Nanobody variants against bacterial ribosomal protein uS15

Target, small ribosomal subunit protein uS15: MVMTAAQKSQVIEEHKKHEGDTGSPEVQVALLTARIEYLTGHFKTHTKDYHSRTGLLKLVGQRRKLLNYLKKVDVQRYRDLIAKLGIRK

Starting nanobody, numbered sequentially along the chain: EVQLVESGGGLVQTGGSLRLSCTASGSISSFHVMGWYRQVPGTQYELVAGITSRGSTFYEDSVKGRFTISRDNAKNTLYLQMNSLKPEDTGMYYCAGLLRRSGRVSWGQGTQVTVSS

A model of the two together, with the target as the first chain:
């Protein structure tokens, strides 16, 4: 569940809407997606870490709220983001 | 893709019981973990309960002892047994599953649970 400062910076740089953006829905969803993917891969090799599975499911819920928010306020930004990240509807 | 459809929601009195079902269009063994979430509109999706492919369960503190998650691989169905329901359990209940290979998530469309005083 650990993302380095360098990894966070790269995700922010790839998804920011403007210089200095660290909190837009796109950045937040991208960071959550990276964490979910990391944890999913982690569980393939560490199958008994039950506490981290609860954490994984909480991240999934957080991302869904942000995606639904983005879809409601700007459907084109939502579509662009899910296409960029490979997230299904 | 495996689609999920919830059922079993409804109106129930405080202290009552409901059993939610989440039926998959394919094998639920495709998911390494599944869970039930609930949402009151305008709030976060609250993780209520989860179950791993190996059968280990986990619950939010406010539902421990009242709710039981289970699954039936032969019927491709995830269940949530909800006993001793309280008004604060009211919300839209969603099932979700995380796919083994991709980390992708399938969500159901939700079923409404309303608990009256």
């Amino acid at each position: 569940m650990v993302m380095t400062a360098a990894q966070k910076s790269q995700v922010i740089e790839e998804h920011k809407k403007h210089e200095g953006d660290t909190g837009s829905p796109e950045v937040q969803v991208a960071l959550l997606t990276a964490r979910i993917e990391y944890l999913t891969g982690h569980f393939k090799t560490h199958t008994k870490d039950y506490h981290s599975r609860t954490g994984l499911l909480k991240l999934v819920g957080q991302r869904r709220k942000l995606l639904n928010y983005l879809k409601k306020v700007d459907v084109q930004r939502y579509r662009d983001l899910i296409a960029k990240l490979g997230i299904r509807k | 893709e495996v689609q999920l459809v919830e059922s079993g929601g409804g109106l129930v009195q405080t202290g009552g019981s409901l059993r939610l079902s989440c039926t998959a269009s394919g094998s639920i063994s495709s998911f390494h973990v599944m869970g039930w979430y609930r949402q009151v509109p305008g709030t976060q999706y609250e993780l209520v309960a989860g179950i791993t492919s190996r059968g280990s369960t986990f619950y939010e503190d406010s539902v421990k002892g009242r709710f039981t998650i289970s699954r039936d691989n032969a019927k491709n169905t995830l269940y949530l047994q909800m006993n001793s329901l309280k008004p604060e359990d009211t919300g839209m209940y969603y099932c979700a599953g995380l796919l083994r290979r991709s980390g992708r998530v399938s969500w159901g469309q939700g079923t409404q649970v309303t608990v009256s005083s």

Nothing was measured in the lab; every structure and outcome here is a computed prediction.

Relative to the starting design, R100Q/G103N was predicted to leave complex formation about unchanged. Both binder positions lie in CDR3 and had only grazed the target. Gln100 made a backbone hydrogen bond to target Lys44, and binder Trp107 reached target Lys89, but Asn103 stayed peripheral. The starting design remained the current lead.

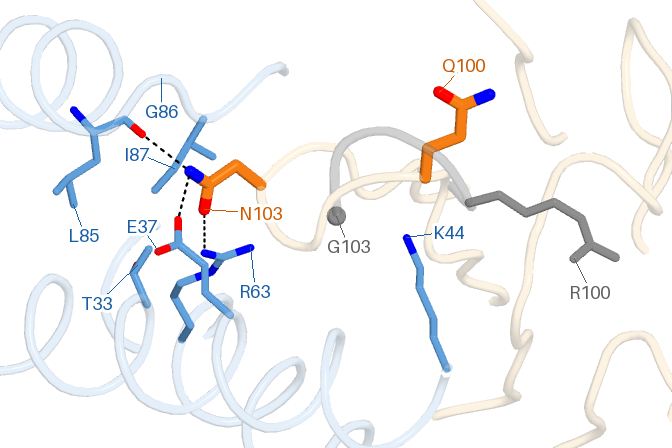
R100Q/G103N near target Lys44 and Arg63, with the old binder laid onto the new pose, old side chains gray, new ones orange and target residues blue. In every panel, a dashed line is a polar contact in that particular model; the text goes by what most predictions agree on, which may be fewer bonds.

G50Y/F58P was assessed in CDR2, and the variant was predicted to fall far below the current lead. It could not be placed reliably on the target. Binder Phe58 had rested against target Thr54 and Leu57, and Gly50 had skimmed Leu57. Tyrosine may have crowded that spot, or proline may have disturbed the backbone while removing the aromatic contact.

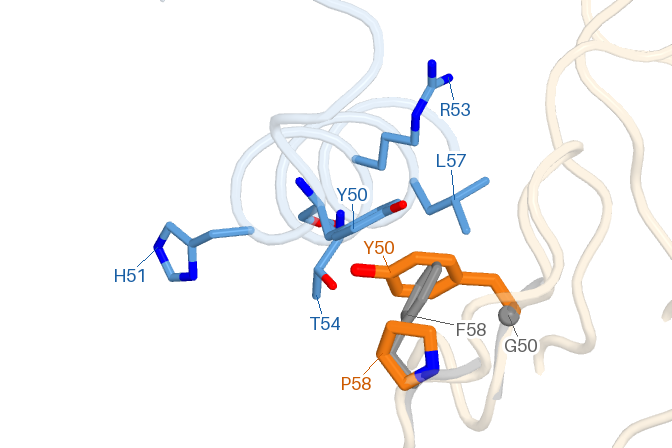
G50Y/F58P laid onto the earlier design's pose, near target Thr54 and Leu57.

With V105I in place, the binder appeared in the prediction to underperform the current lead by a wide margin. Val105 in CDR3 had sat against target Val60, and the variant had no dependable docked structure. One added methylene was enough, which suggested a tight fit, although the contacts did not establish the cause.

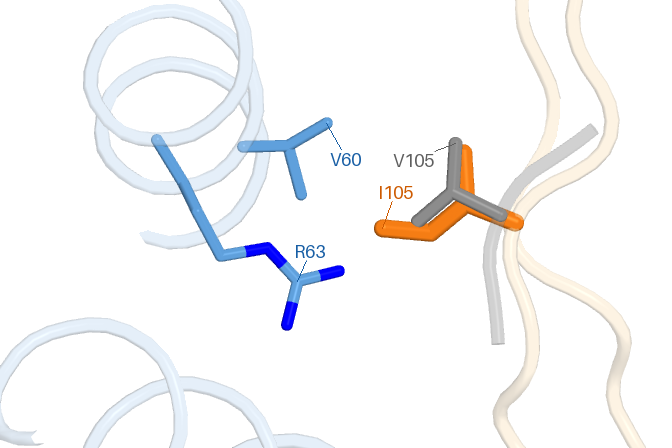
V105I beside target Val60 and Arg63.

S56L on the binder sent predicted binding down against the current lead. Serine and leucine at this CDR2 position both lay against target Tyr50, so the larger hydrophobic group found no new partner. The contacts did not explain the decline.

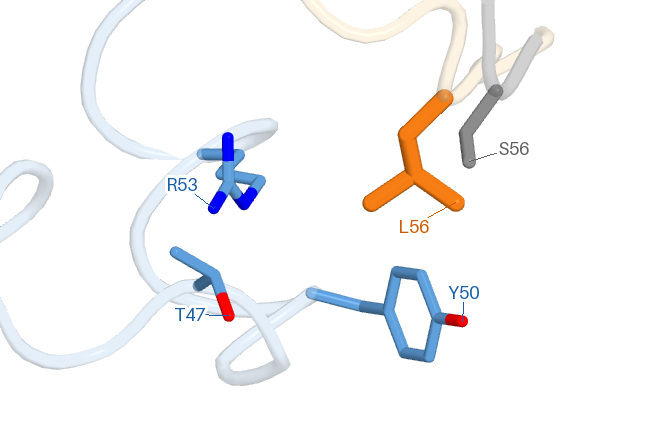
S56L among target Thr47, Tyr50 and Arg53.

The binder bearing H32Y/L98W was predicted to hold the target far worse than the current lead, and its placement became uncertain. Leu98 in CDR3 had nestled against target Leu56, Leu57 and Val60, while His32 in CDR1 had made only glancing contacts. Tryptophan may have been too bulky for that hydrophobic patch, but its effect could not be separated from the tyrosine's.

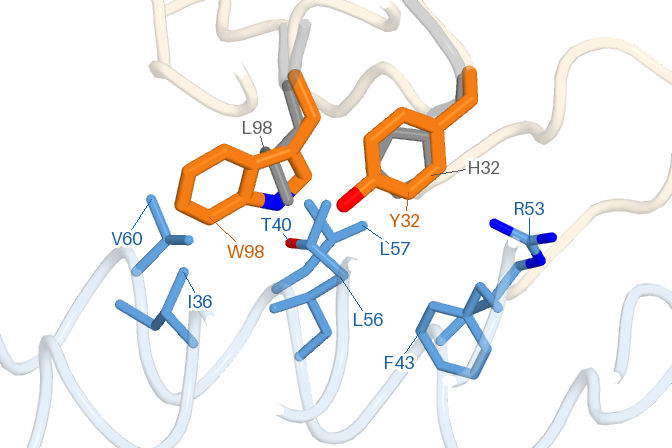
H32Y/L98W laid onto the earlier design's pose, near target Phe43, Leu56, Leu57 and Val60.

The computed outcome of T52I/F58I was no real change in binding. In CDR2, Ile52 kept the threonine's contact with target Arg53, added a backbone hydrogen bond to it and reached Tyr50. Ile58 kept target Thr54 but exchanged Leu57 for Tyr50. Gains and losses may have cancelled, and the pair was not retained.

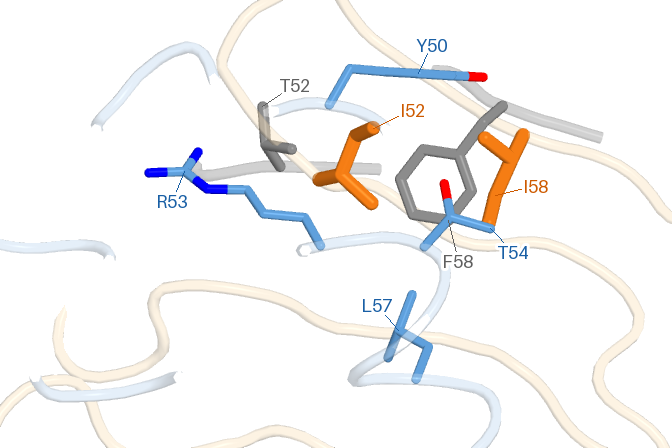
T52I/F58I with target Tyr50, Arg53, Thr54 and Leu57.

Relative to the current lead, S56T/R100K was predicted to disfavor complex formation. Binder Thr56 met target Tyr50 as serine had, and Lys100, like arginine, only brushed target Lys44. Elsewhere, binder Leu98 lost target Val60. Two conservative replacements had thus added nothing and coincided with a lost hydrophobic contact.

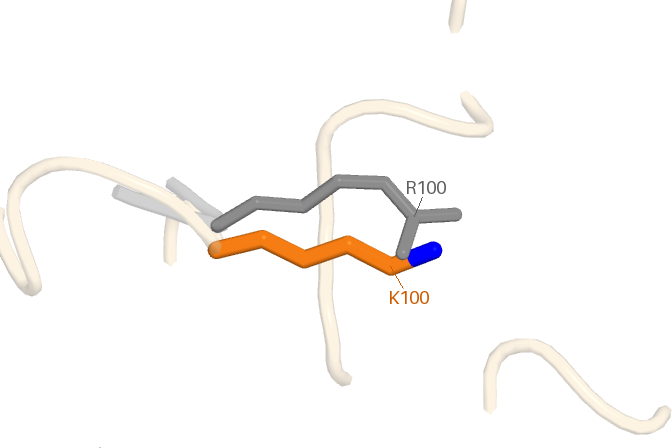
R100K, with no target residue close enough to be drawn.

When V33L was assessed, the binder outperformed the current lead in predicted binding. Val33 in CDR1 had reached only target Leu57, whereas leucine also met Arg53 and Leu56. Binder Phe58 picked up target Arg53 too. The longer aliphatic side chain probably filled spare room against the target helix, and this variant became the current lead.

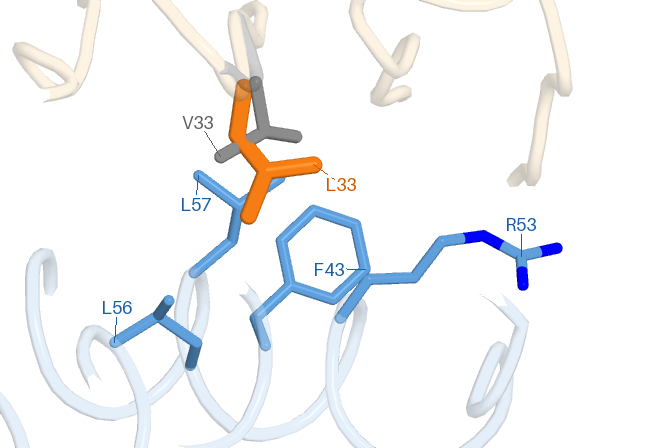
V33L facing target Phe43, Arg53, Leu56 and Leu57.

With L33Y/F58L in place, the binder was predicted to underperform the current lead badly. Tyr33 kept the leucine's partners and added target Phe43, and binder Ser56 gained a hydrogen bond to target Arg53. However, Leu58 gave up target Thr54, and binder Leu98 lost target Leu57. The ring at 33 may have crowded its neighbors, or the smaller residue at 58 may have covered too little surface.

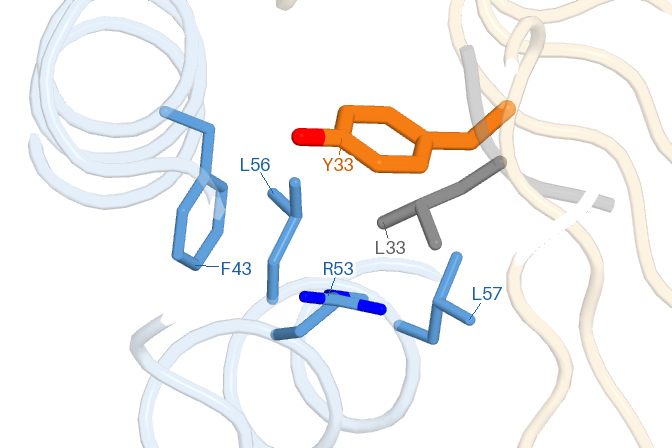
L33Y facing target Phe43, Arg53, Leu56 and Leu57.

H32I/R104Q on the binder brought predicted binding up against the current lead. Ile32 lay against target Phe43, as histidine did by this stage. In CDR3, Arg104 had hydrogen bonded to the backbone of target Gly86; glutamine bonded to the backbones of both Gly86 and Arg88 and leaned against Ile87 and Arg88. A neutral amide plausibly suited this positively charged tail better, although the replacement was not tested alone. Binder Leu98 traded target Leu57 and Val60 for Thr40, and Trp107 gained target Gly61. Both replacements were carried forward.

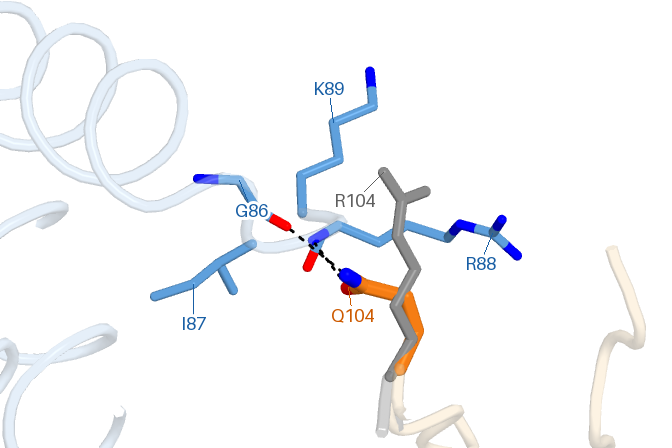
R104Q alongside target Gly86, Ile87, Arg88 and Lys89.

The binder bearing T52L/R100Y was expected to stick to the target less well than the current lead. Leu52 kept target Arg53 but swapped Phe43 for Tyr50, while Tyr100 merely preserved the backbone hydrogen bond that arginine now made to target Lys44. Binder framework residue Leu47 lost target Lys58. The extra hydrophobic bulk seemed to bring no useful fit.

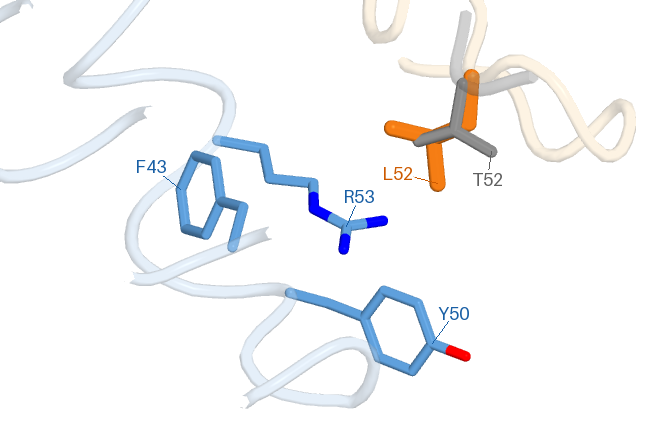
T52L near target Phe43, Tyr50 and Arg53.

The predicted outcome of L98N was a loss of binding. Binder Leu98 had pressed against target Thr40 and Leu56, whereas asparagine only skirted these and the nearby Ile36, Leu57 and Val60. A small polar amide was probably a poor match for such a nonpolar surface.

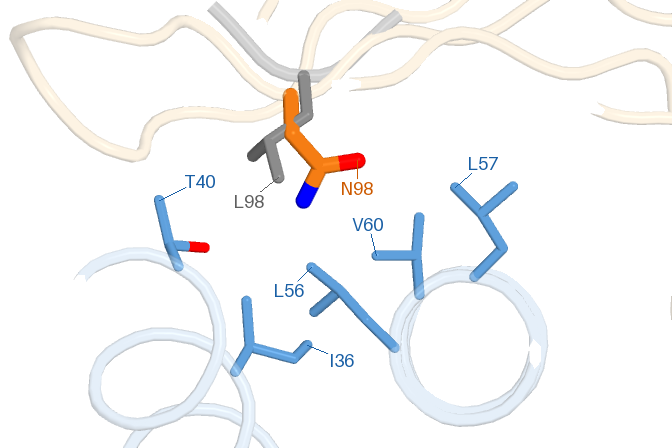
L98N near target Ile36, Thr40, Leu56, Leu57 and Val60.

Relative to the current lead, F58V/L98W was predicted to strongly disfavor complex formation. Binder Val58 scarcely reached target Arg53, Thr54 and Leu57, all of which phenylalanine had covered. Trp98 contacted target Leu56, Leu57 and Val60 but left Thr40. The framework also loosened: binder Leu47 lost target Lys58, Glu60 lost its salt bridge to that lysine, and Trp107 lost target Gly61. Shrinking one side chain while enlarging the other may have shifted the binder's seating.

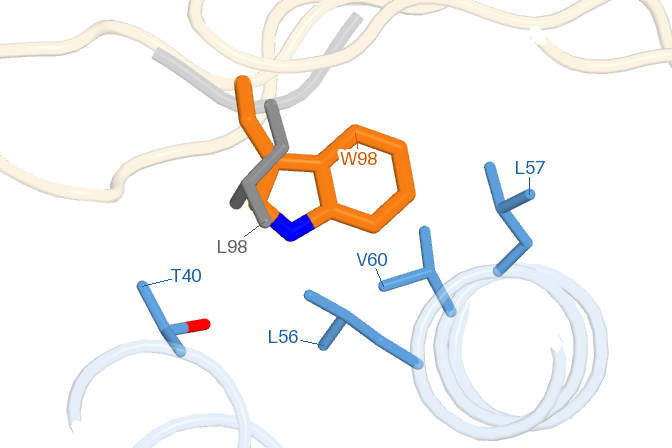
L98W against target Thr40, Leu56, Leu57 and Val60.

T52D/G103N was assessed, and the binder was predicted to outperform the current lead. Binder Thr52 had rested against target Phe43 and Arg53; aspartate instead formed a salt bridge with Arg53. Gly103 had lacked a steady partner, but asparagine met target Thr40 and hydrogen bonded to Lys44. Binder Arg54 gained a hydrogen bond to target Tyr50, while Ile32 lost target Phe43. Asn103 had made no firm contact when paired with R100Q, so its role probably depended on the surrounding residues. The pair entered the current lead.

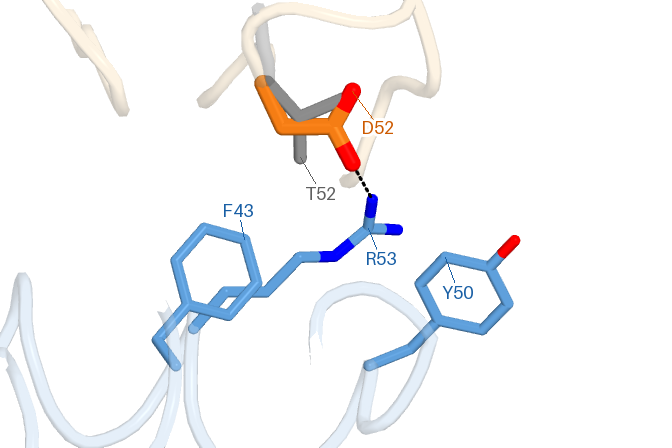
T52D near target Phe43, Tyr50 and Arg53.

With L98Q in place, the binder appeared in the prediction to underperform the current lead. Glutamine made only faint contact with target Thr40 and Leu56, where leucine had sat snugly. Binder Asn103 lost target Thr40 and Lys44, and Ile32 lost its own contact with Lys44. As with asparagine, a polar amide seemed unable to stand in for leucine.

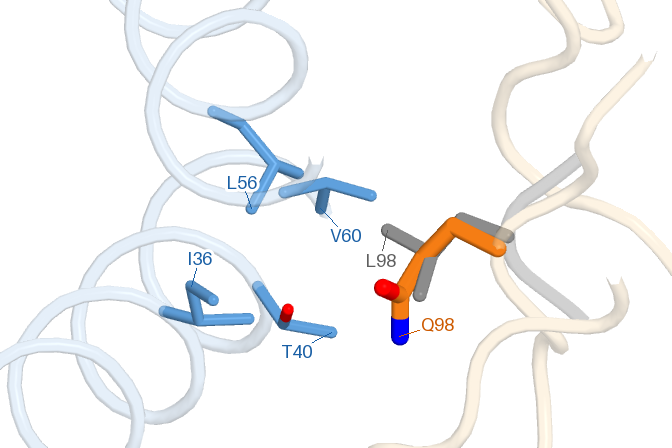
L98Q near target Ile36, Thr40, Leu56 and Val60.

D52T/Q104R on the binder took predicted binding down against the current lead. Restoring these starting residues removed the salt bridge to target Arg53 and the backbone hydrogen bonds to target Gly86 and Arg88. Binder Arg54 and Ser56 also lost hydrogen bonds to target Tyr50 and Arg53, respectively, and Ile32 left target Lys44. This supported Asp52 and Gln104 jointly, without showing which mattered more.

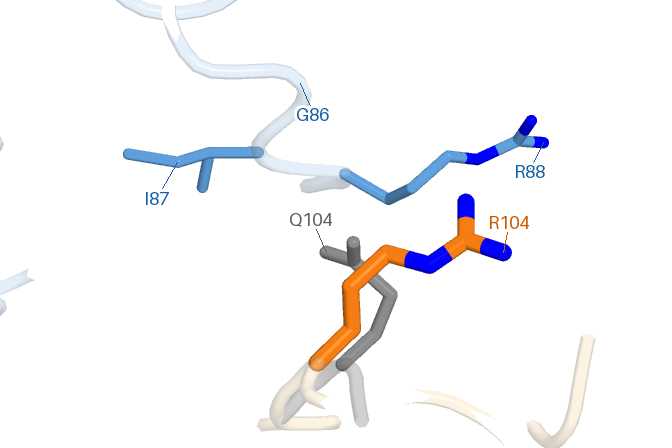
Q104R beside target Gly86, Ile87 and Arg88.

The best design overall carried H32I/V33L/T52D/G103N/R104Q. It was predicted to bind far better than the start, with a confidently modelled interface.

Final nanobody: EVQLVESGGGLVQTGGSLRLSCTASGSISSFILMGWYRQVPGTQYELVAGIDSRGSTFYEDSVKGRFTISRDNAKNTLYLQMNSLKPEDTGMYYCAGLLRRSNQVSWGQGTQVTVSS

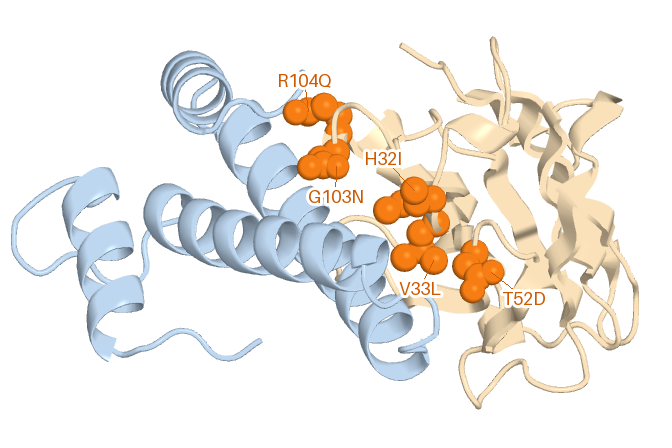
The final complex, with the target pale blue, the binder pale orange and side chains that differ from the start as orange spheres.

The predictions favored close hydrophobic coverage of the target helix around Leu56, Leu57 and Val60, supplied by binder Leu33, Phe58, Leu98 and Val105. The binder framework extended this surface: Tyr37, Tyr45, Leu47 and Trp107 covered the stretch from target Leu57 to Lys65, with the tyrosines hydrogen bonding to the Leu57 backbone and Asn68.

Around that core, the predictions favored acidic or neutral polar partners for the target's basic residues: binder Asp52 and Ser56 for Arg53, Asn103 for Lys44, and Gln104 for the backbone around Arg88. They disfavored polar amides at binder position 98, isoleucine at 105 and leucine at 56. Large aromatics at 33, 50 or 98 appeared only in paired replacements that fared far worse, so they are best avoided, though their individual effects remained uncertain.